Researcher: The target is an ester cyclase from the Terrabacteria group, possibly a single domain of it: MPDTELERNKAVVRRMVDEVLNEGRLDAIDELYAPALAAGARRWIAPFRASFPDMHMDVVDLIAEGDKVVGRFTCSGTHLGEWLRDAPTGRRFEKVDEVYIFRLRAGRIIHAWGIEDTLGRLEQLGLR

The starting minibinder is: GDDDDDGLNRTLIYDDDGDIVAMIVEDDDDDDDRDDNLKIDIEQDDDGNLSMITELSLNPDAQ

This is the structural model for those sequences.
């Protein structure tokens, strides 16, 4: 049932966006990532949420094939904590583009690779 | 955590205007055999765009 597995994989990524990123429920990492990746996922996500506590990620597209889910996202937030060694500006960024490719095994993320428009974020924050 | 989780090493490179043009963030200490590998880079392309590139992976021998 490849289509059912693909839909389940997309649902895992959507839960990661909704629960971990948007709601800040970092304990959900233990449900959505392979156990061996959980600490790394925390080291990745927790600092970003500390810099942008009101971050919100919108899912623009989710595409699943094989063991991969590709997500096209936009991210918005307010610069309220240190980020890239810059003191918080209090300014917002809106709809910064991000693309990530996740691989999943047995309903858990086992790999993530992505790219983010960092110039766009810095410009909106007045840091470039 | 703080602003810089223990175990991450950051190298930042700036141009003459004080703008960041590159960054490499990676695990800075392997005092235990870590099962994961987190790498975060900032790279500038030929058009002057900056992209942050993140990879979270399993160590090949961790499984």
């Amino acid at each position: 049932m490849p289509d059912t597995e693909l839909e389940r994989n997309k649902a895992v990524v959507r839960r990661m966006v909704d629960e971990v990123l948007n709601e800040g429920r970092l304990d959900a990492i233990d449900e959505l990532y392979a156990p061996a990746l959980a600490a790394g996922a925390r080291r990745w996500i927790a600092p970003f949420r500390a810099s942008f506590p009101d971050m919100h990620m919108d899912v623009v597209d989710l595409i699943a094939e094989g063991d991969k889910v590709v997500g096209r996202f936009t991210c918005s937030g307010t610069h309220l904590g240190e980020w890239l060694r810059d003191a918080p500006t209090g300014r917002r960024f809106e709809k910064v583009d991000e693309v990530y490719i996740f691989r999943l095994r047995a309903g858990r993320i086992i790999h993530a690779w992505g790219i983010e428009d960092t110039l766009g974020r810095l410009e909106q924050l007045g840091l470039r | 955590g703080d602003d810089d989780d223990d175990g991450l090493n950051r190298t930042l490179i700036y141009d003459d205007d004080g703008d960041i043009v590159a960054m490499i963030v990676e695990d800075d200490d392997d005092d235990d055999d870590r099962d994961d590998n987190l790498k975060i880079d900032i790279e500038q392309d030929d058009d002057g765009n900056l992209s942050m590139i993140t990879e979270l992976s399993l160590n090949p021998d961790a499984q």

Modeller: All structures and changes in binding here are computed predictions, with no measurement to confirm them.

Researcher: The first mutant is Y14E/S51D/E55V/L56Y. How does it compare with the start, our reference?

Modeller: It comes out far behind in the prediction, with no reliable placement on the target. In the reference, binder L56 sits in the fourth strand and nestles against target Y33, L37, G40 and A41, while binder E55 hydrogen-bonds to target H111. Tyrosine may be too bulky for that pocket, and valine cannot make the side-chain bond, but the edits cannot be judged separately.

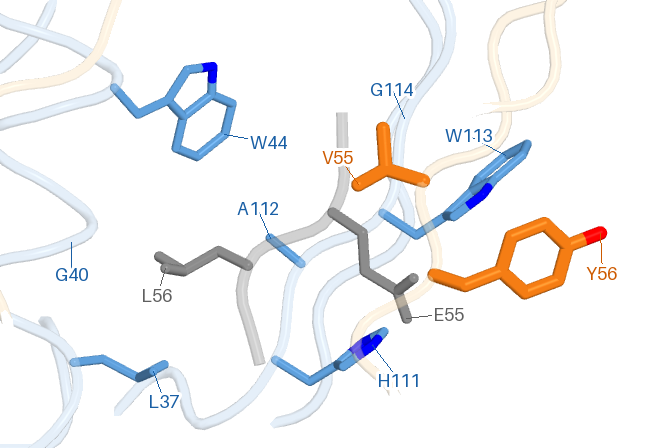
L56Y and E55V on the reference pose near target L37, G40 and H111, with old side chains gray, new ones orange and target residues blue. Dashes in these pictures mark polar contacts in a single prediction; the text goes by what most predictions agree on, which may be fewer bonds.

Researcher: What about I42Q/M52Q/E55Y/L56M?

Modeller: Computed binding drops sharply, and the model settles on no clear arrangement. Binder I42 and M52 normally cover L84 in a target loop. Polar glutamines would probably suit that leucine less well, though the changes at binder 55 and 56 could matter as much.

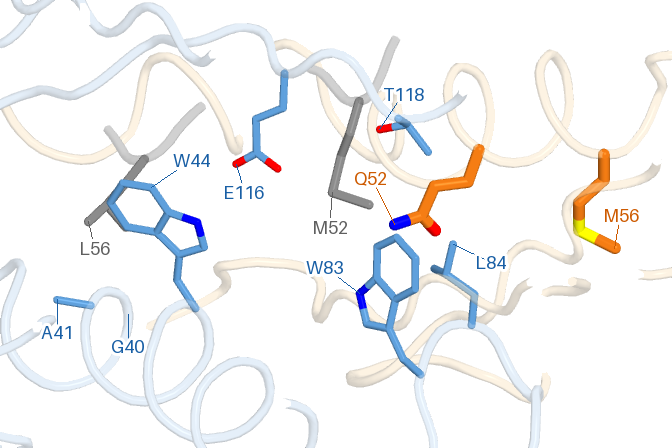
L56M and M52Q on the reference pose, with target G40, A41, L84 and E116.

Researcher: And D5N/E55P/L56A/L58I?

Modeller: The modelled interaction gets much weaker, leaving the pose uncertain. The binder's fourth strand pairs with a target strand, including backbone bonds between binder L56 and target A112. Proline next door could distort that pairing, and alanine would leave the pocket by target L37 underfilled.

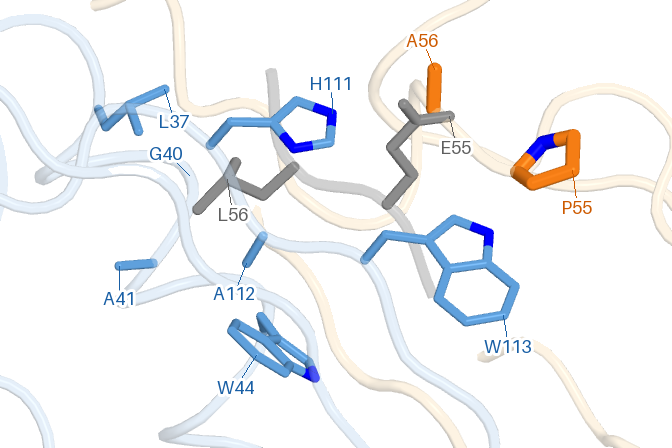
L56A and E55P on the reference pose beside target L37, H111 and A112.

Researcher: How does G48H/E55A fare?

Modeller: It falls far behind in the prediction, without a dependable pose. Alanine gives up binder E55's hydrogen bond to target H111 and much of its surface against W113. Binder G48 only grazes target L119 and R128, but replacing a glycine can strain the backbone, so either edit could be responsible.

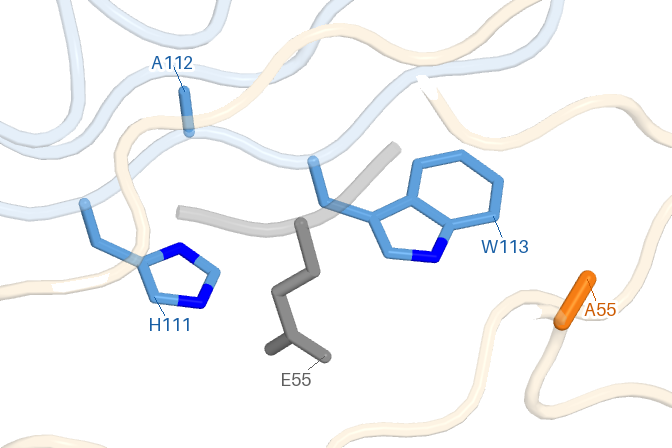
E55A on the reference pose, facing target H111 and W113.

Researcher: Next is D5E/Y14W/D27L/L58M.

Modeller: Computed binding goes down, and the binder docks differently. Its loop residue D27 formed a salt bridge with target R43. As leucine, it takes the pocket at target Y33, L37, G40 and A41 and the backbone pairing with A112, formerly the role of binder L56. Binder M58 loses steady contact. An extra exposed leucine may offer a competing way to dock.

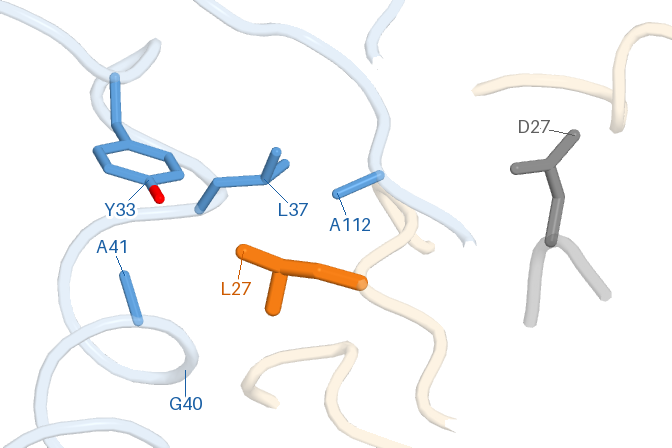
D27L near target Y33, L37 and A112, with the old binder laid onto the new pose.

Researcher: What does L8Y/D27S/D36Q/L38I do?

Modeller: The modelled interaction weakens greatly, and no convincing complex forms. Binder D27 and D36 both made salt bridges to R43 on a target helix, and both replacements are neutral. Binder L38, which lay against target R43 and W44, also changes shape. Together these may leave that helix poorly held.

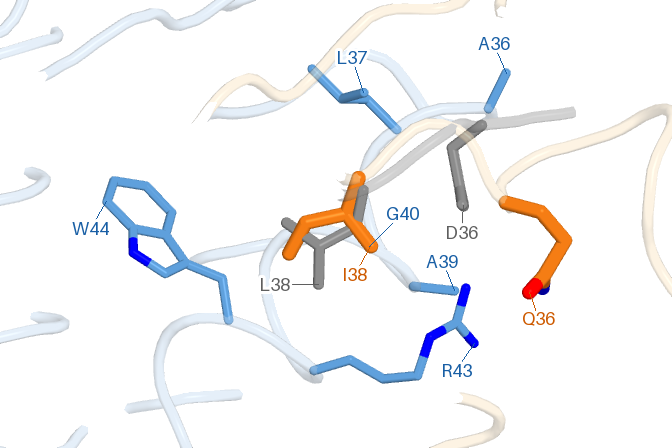
D36Q and L38I beside target L37, G40, R43 and W44.

Researcher: And D35H/D36E?

Modeller: The prediction is about level, so the reference stays. Binder H35 rests on target A36 as the aspartate did. Binder E36 keeps the salt bridge to target R43 and the hydrogen bond to G40's backbone, suggesting that this spot has room for a longer acid.

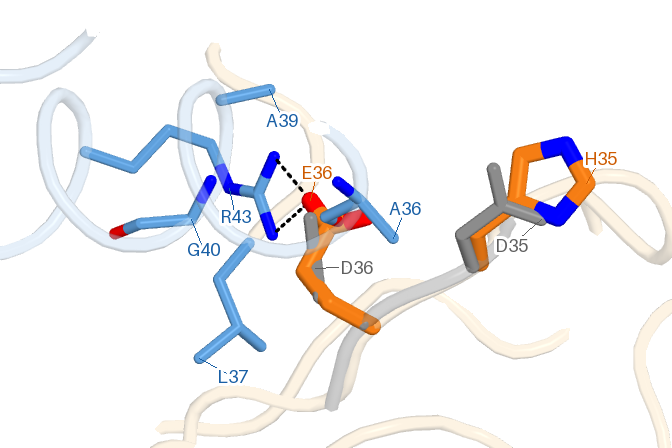
D36E and D35H with target A36, G40 and R43.

Researcher: What happens with R10D/D36Y/I42M/M52Y?

Modeller: Computed binding goes down steeply, with no trustworthy pose. Binder D36 loses its charge beside target R43, R10 reverses charge near target R85, and I42 and M52 both change shape against target L84. A rigid ring at binder 52 might crowd the strand pairing, but no single edit can be blamed.

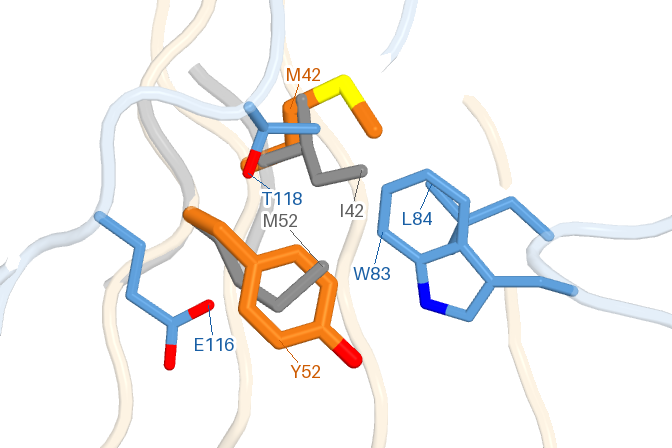
M52Y and I42M near target W83, L84 and E116.

Researcher: How about D6P/Y14E/M52V/L56P?

Modeller: This mutant ends up far behind in the prediction, its placement unresolved. Proline lacks the backbone NH that binder L56 uses in pairing with target A112, which makes it a likely culprit. Valine also shortens binder 52's reach toward target L84.

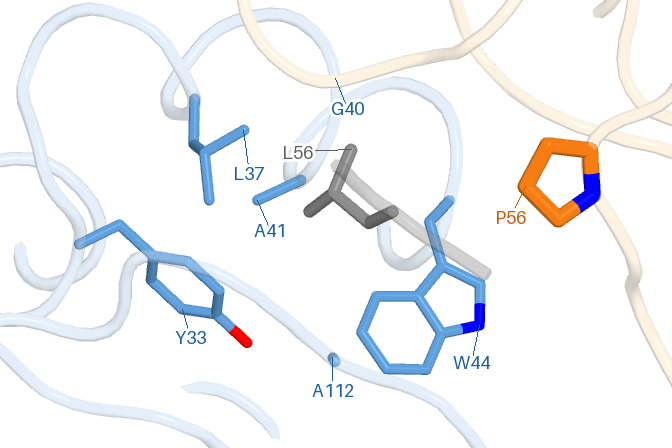
L56P on the reference pose among target Y33, L37, A41 and A112.

Researcher: And L8M/I20M, both in binder loops?

Modeller: Computed binding is essentially unchanged, and neither edit is kept. Binder M8 now leans on target R43, while M52 loses contact with target L84. Binder M20 retains the hydrogen bond to target R128, which comes from its backbone and so need not depend on the side chain.

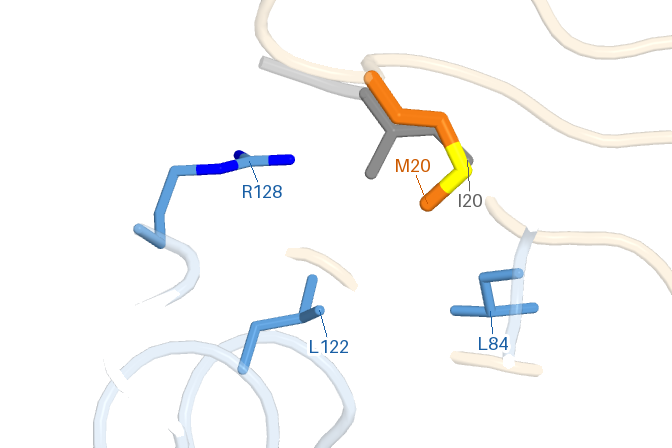
I20M with target L84, L122 and R128.

Researcher: What comes of D3E/L12K?

Modeller: The modelled interaction becomes much weaker, and the binder cannot be placed with confidence. Binder D3 had no lasting contact, whereas L12, in the first strand, lay against target R85. Putting a positive lysine beside that arginine is the more plausible cause.

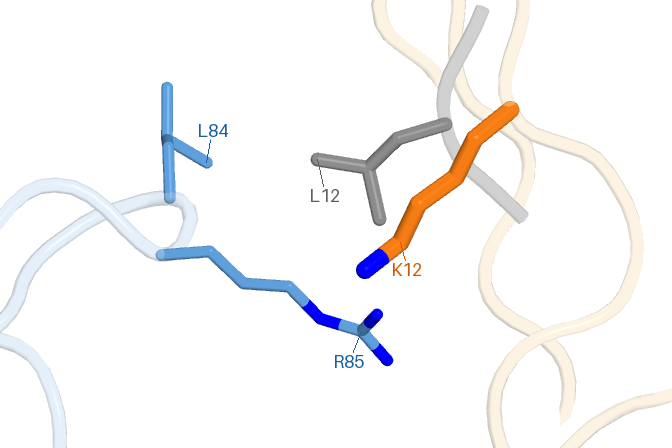
L12K next to target L84 and R85.

Researcher: Now Y14W/M52R/E55N/L58I.

Modeller: It trails far behind in the prediction and has no settled pose. Arginine brings charge to binder 52, near both nonpolar L84 and acidic E116 on the target, and asparagine may be too short to reach target H111. Every mutant that alters binder E55 has fared badly in the predictions, though always alongside other edits.

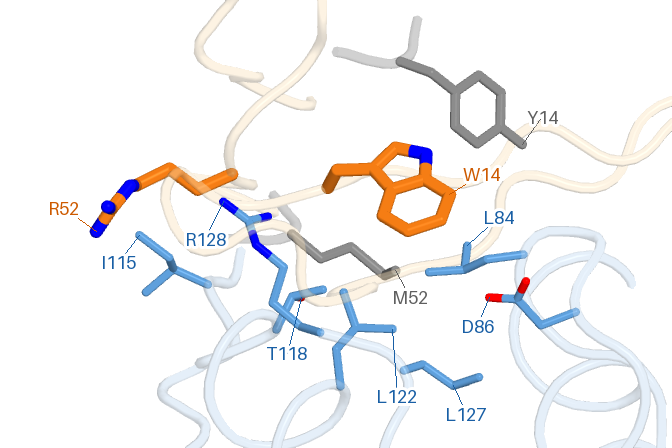
M52R and Y14W on the reference pose near target L84, I115 and T118.

Researcher: What about the conservative pair L38M/M52L?

Modeller: Computed binding falls a long way, and the docking becomes uncertain. Binder L38 fitted against target R43 and W44, and M52 against L84 and E116. Both stay hydrophobic, so shape may matter at one or both, but the contacts do not explain so large a loss.

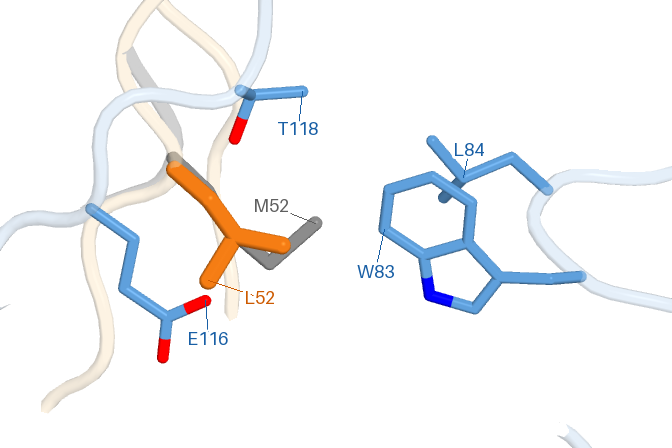
M52L beside target L84, E116 and T118.

Researcher: And L50I/S57E?

Modeller: The modelled interaction is much weaker, with no credible pose. Binder L50 both pairs its backbone with target T118 and L119 and packs against them, and isoleucine's branch close to the backbone might disturb that fit. Binder S57 only brushed target L37 and H111, so glutamate could add unwelcome bulk and charge there.

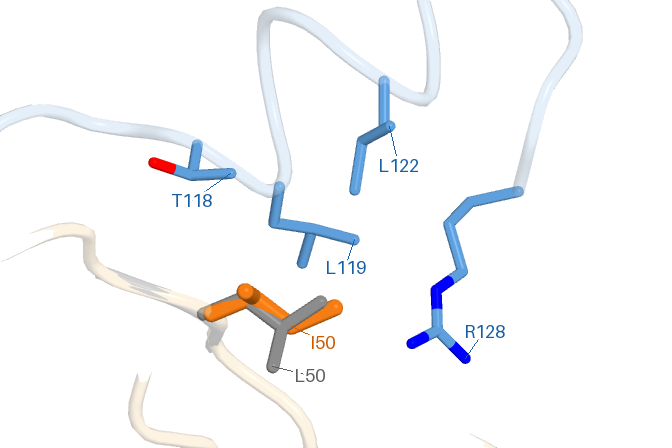
L50I with target T118, L119 and L122.

Researcher: How does R10Q/I20L/D27P/D36Y do?

Modeller: It comes out ahead in the prediction and becomes the reference. Binder Y36 spreads over target L37, A39 and G40 and hydrogen-bonds to R43. The salt bridges from binder 27 and 36 disappear, but D31 forms one with that arginine. Binder Q10 hydrogen-bonds to target R85, removing a positive charge near it, and L20 keeps its backbone bond to R128. Binder M52 and L58 lose touch with target L84 and A36, respectively. D36Y also appeared in a mutant that fell behind, so the credit belongs to the combination.

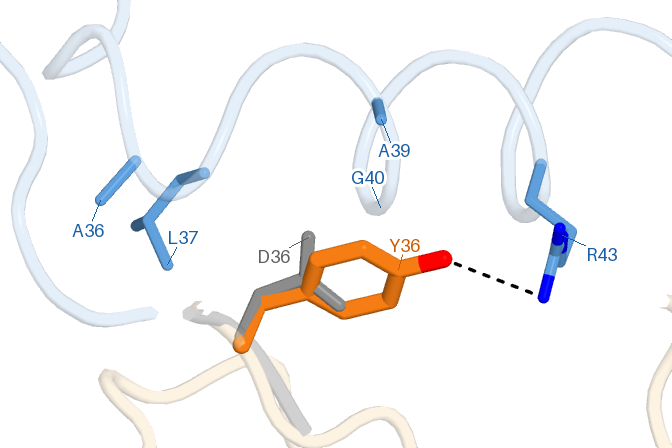
D36Y against target L37, A39, G40 and R43.

Researcher: From that reference, what does L8E/L12F/M23I/L38K give?

Modeller: Computed binding goes far down. Binder K38 still touches target W44 but no longer R43, perhaps through charge repulsion. Binder D31's salt bridge and Q10's hydrogen bond vanish, and I23 draws away from target L84. Binder F12 reaches L84 as well as R85, and some other packing is gained, evidently without making up the difference.

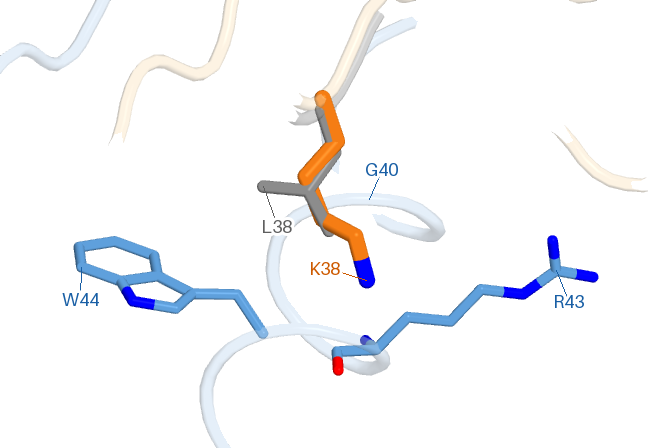
L38K near target G40, R43 and W44.

Researcher: And L12Y/I13T/D19N/D32E?

Modeller: The modelled interaction gets stronger, so these edits join the reference. Binder Y12 covers target L84 as well as R85, and an aromatic ring suits both a leucine and an arginine's flat face. Binder L20 also reaches L84, although Q10's hydrogen bond goes. Binder N19 stays against target R128, while T13 and E32 make no steady contact. The tyrosine is a plausible contributor, but it is not tested alone.

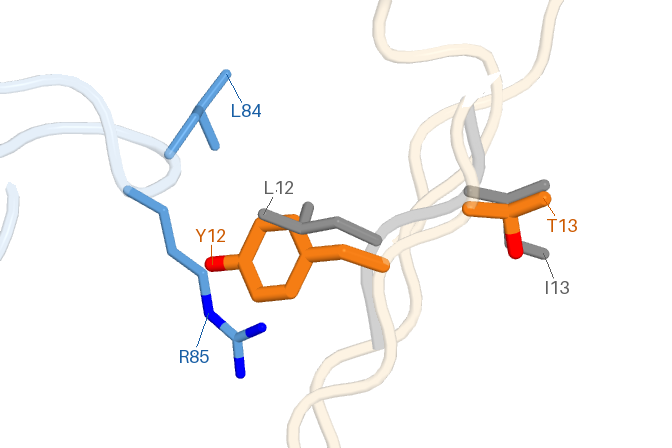
L12Y and I13T by target L84 and R85.

Researcher: What about V25A/L58I?

Modeller: Computed binding goes up, and this becomes the reference. Binder L58 touched only target L37, whereas isoleucine also meets A36 and I110, apparently fitting that nonpolar patch better. Binder A25 has no steady contact, and L20 and M23 slip off target L84. The earlier mutants carrying L58I also altered binder E55, which may have masked any benefit.

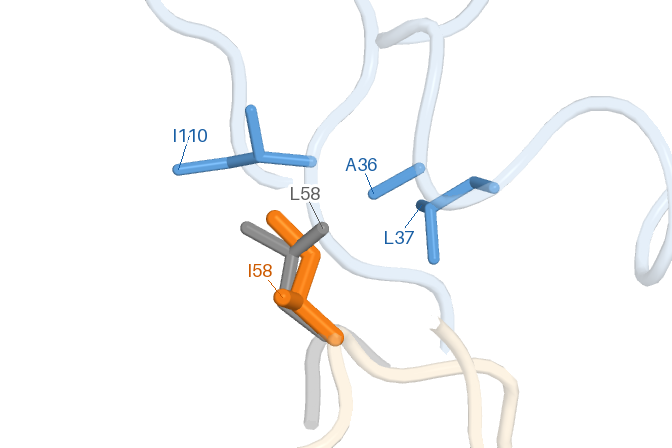
L58I among target A36, L37 and I110.

Researcher: And Y12L/Y36D/S51A/M52R?

Modeller: It comes out behind in the prediction, so the reference stands. Binder R52 keeps its backbone pairing and adds a salt bridge to target E116, while A51 and L12 keep their predecessors' partners. Binder D36 regains the salt bridge to target R43 but covers less of the helix than tyrosine. Elsewhere, binder I42 reaches target T118, D6 loses its backbone bond to R43 and I58 leaves I110. The new salt bridges seem not to repay what is lost.

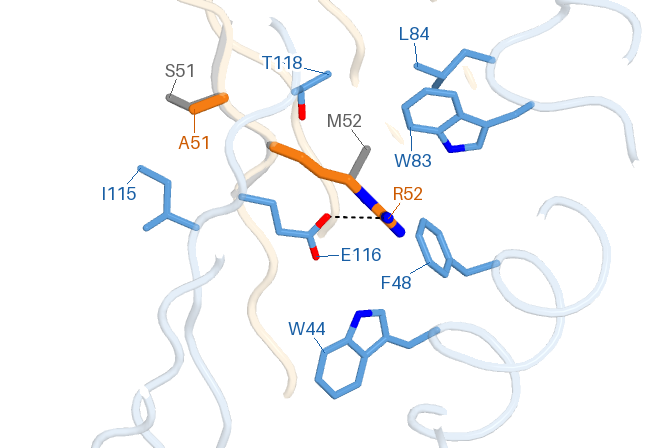
M52R and S51A near target L84, I115 and E116.

Researcher: Which design is best overall?

Modeller: The reference after V25A/L58I, which also carries R10Q/I20L/D27P/D36Y and L12Y/I13T/D19N/D32E. It is far ahead of the start in the prediction, with a confidently modelled interface: GDDDDDGLNQTYTYDDDGNLVAMIAEPDDDDEDRDYNLKIDIEQDDDGNLSMITELSINPDAQ

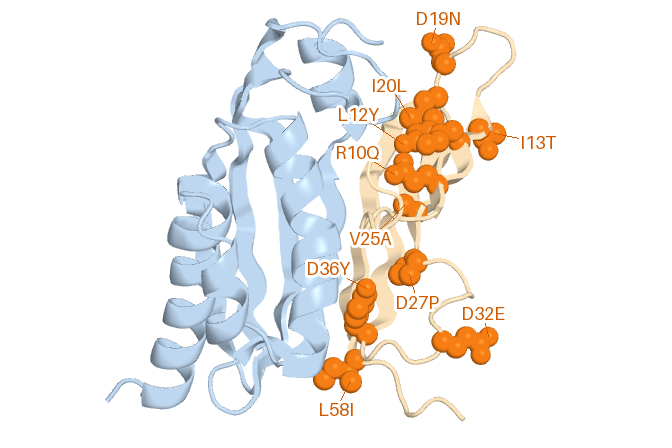
The final complex, with the target pale blue, the binder pale orange and side chains changed from the start as orange spheres.

Researcher: What does this target want from a binder?

Modeller: The predictions favor a binder strand paired with the target's backbone at A112, G114, E116, T118 and L119. Along it, they favor leaving binder L50, M52, I53, T54, E55 and L56 in place, with glutamate reaching target H111 and leucine filling the pocket by Y33 and L37. Isoleucine at binder 58 extends the nonpolar contact to target I110.

On either side, they favor broad packing: binder Y36 and L38 against the helix carrying target R43 and W44, and binder Y12 and I42 against the loop carrying L84 and R85. Binder 20 reaches target R128 through its backbone and tolerates several hydrophobic side chains.

They disfavor proline in the pairing strand, lysine beside target R43 or R85, and a stray loop leucine that could compete for the pocket. Even mild swaps around binder 38, 50 and 52 look risky. Since every mutant combines edits, these preferences remain inferences.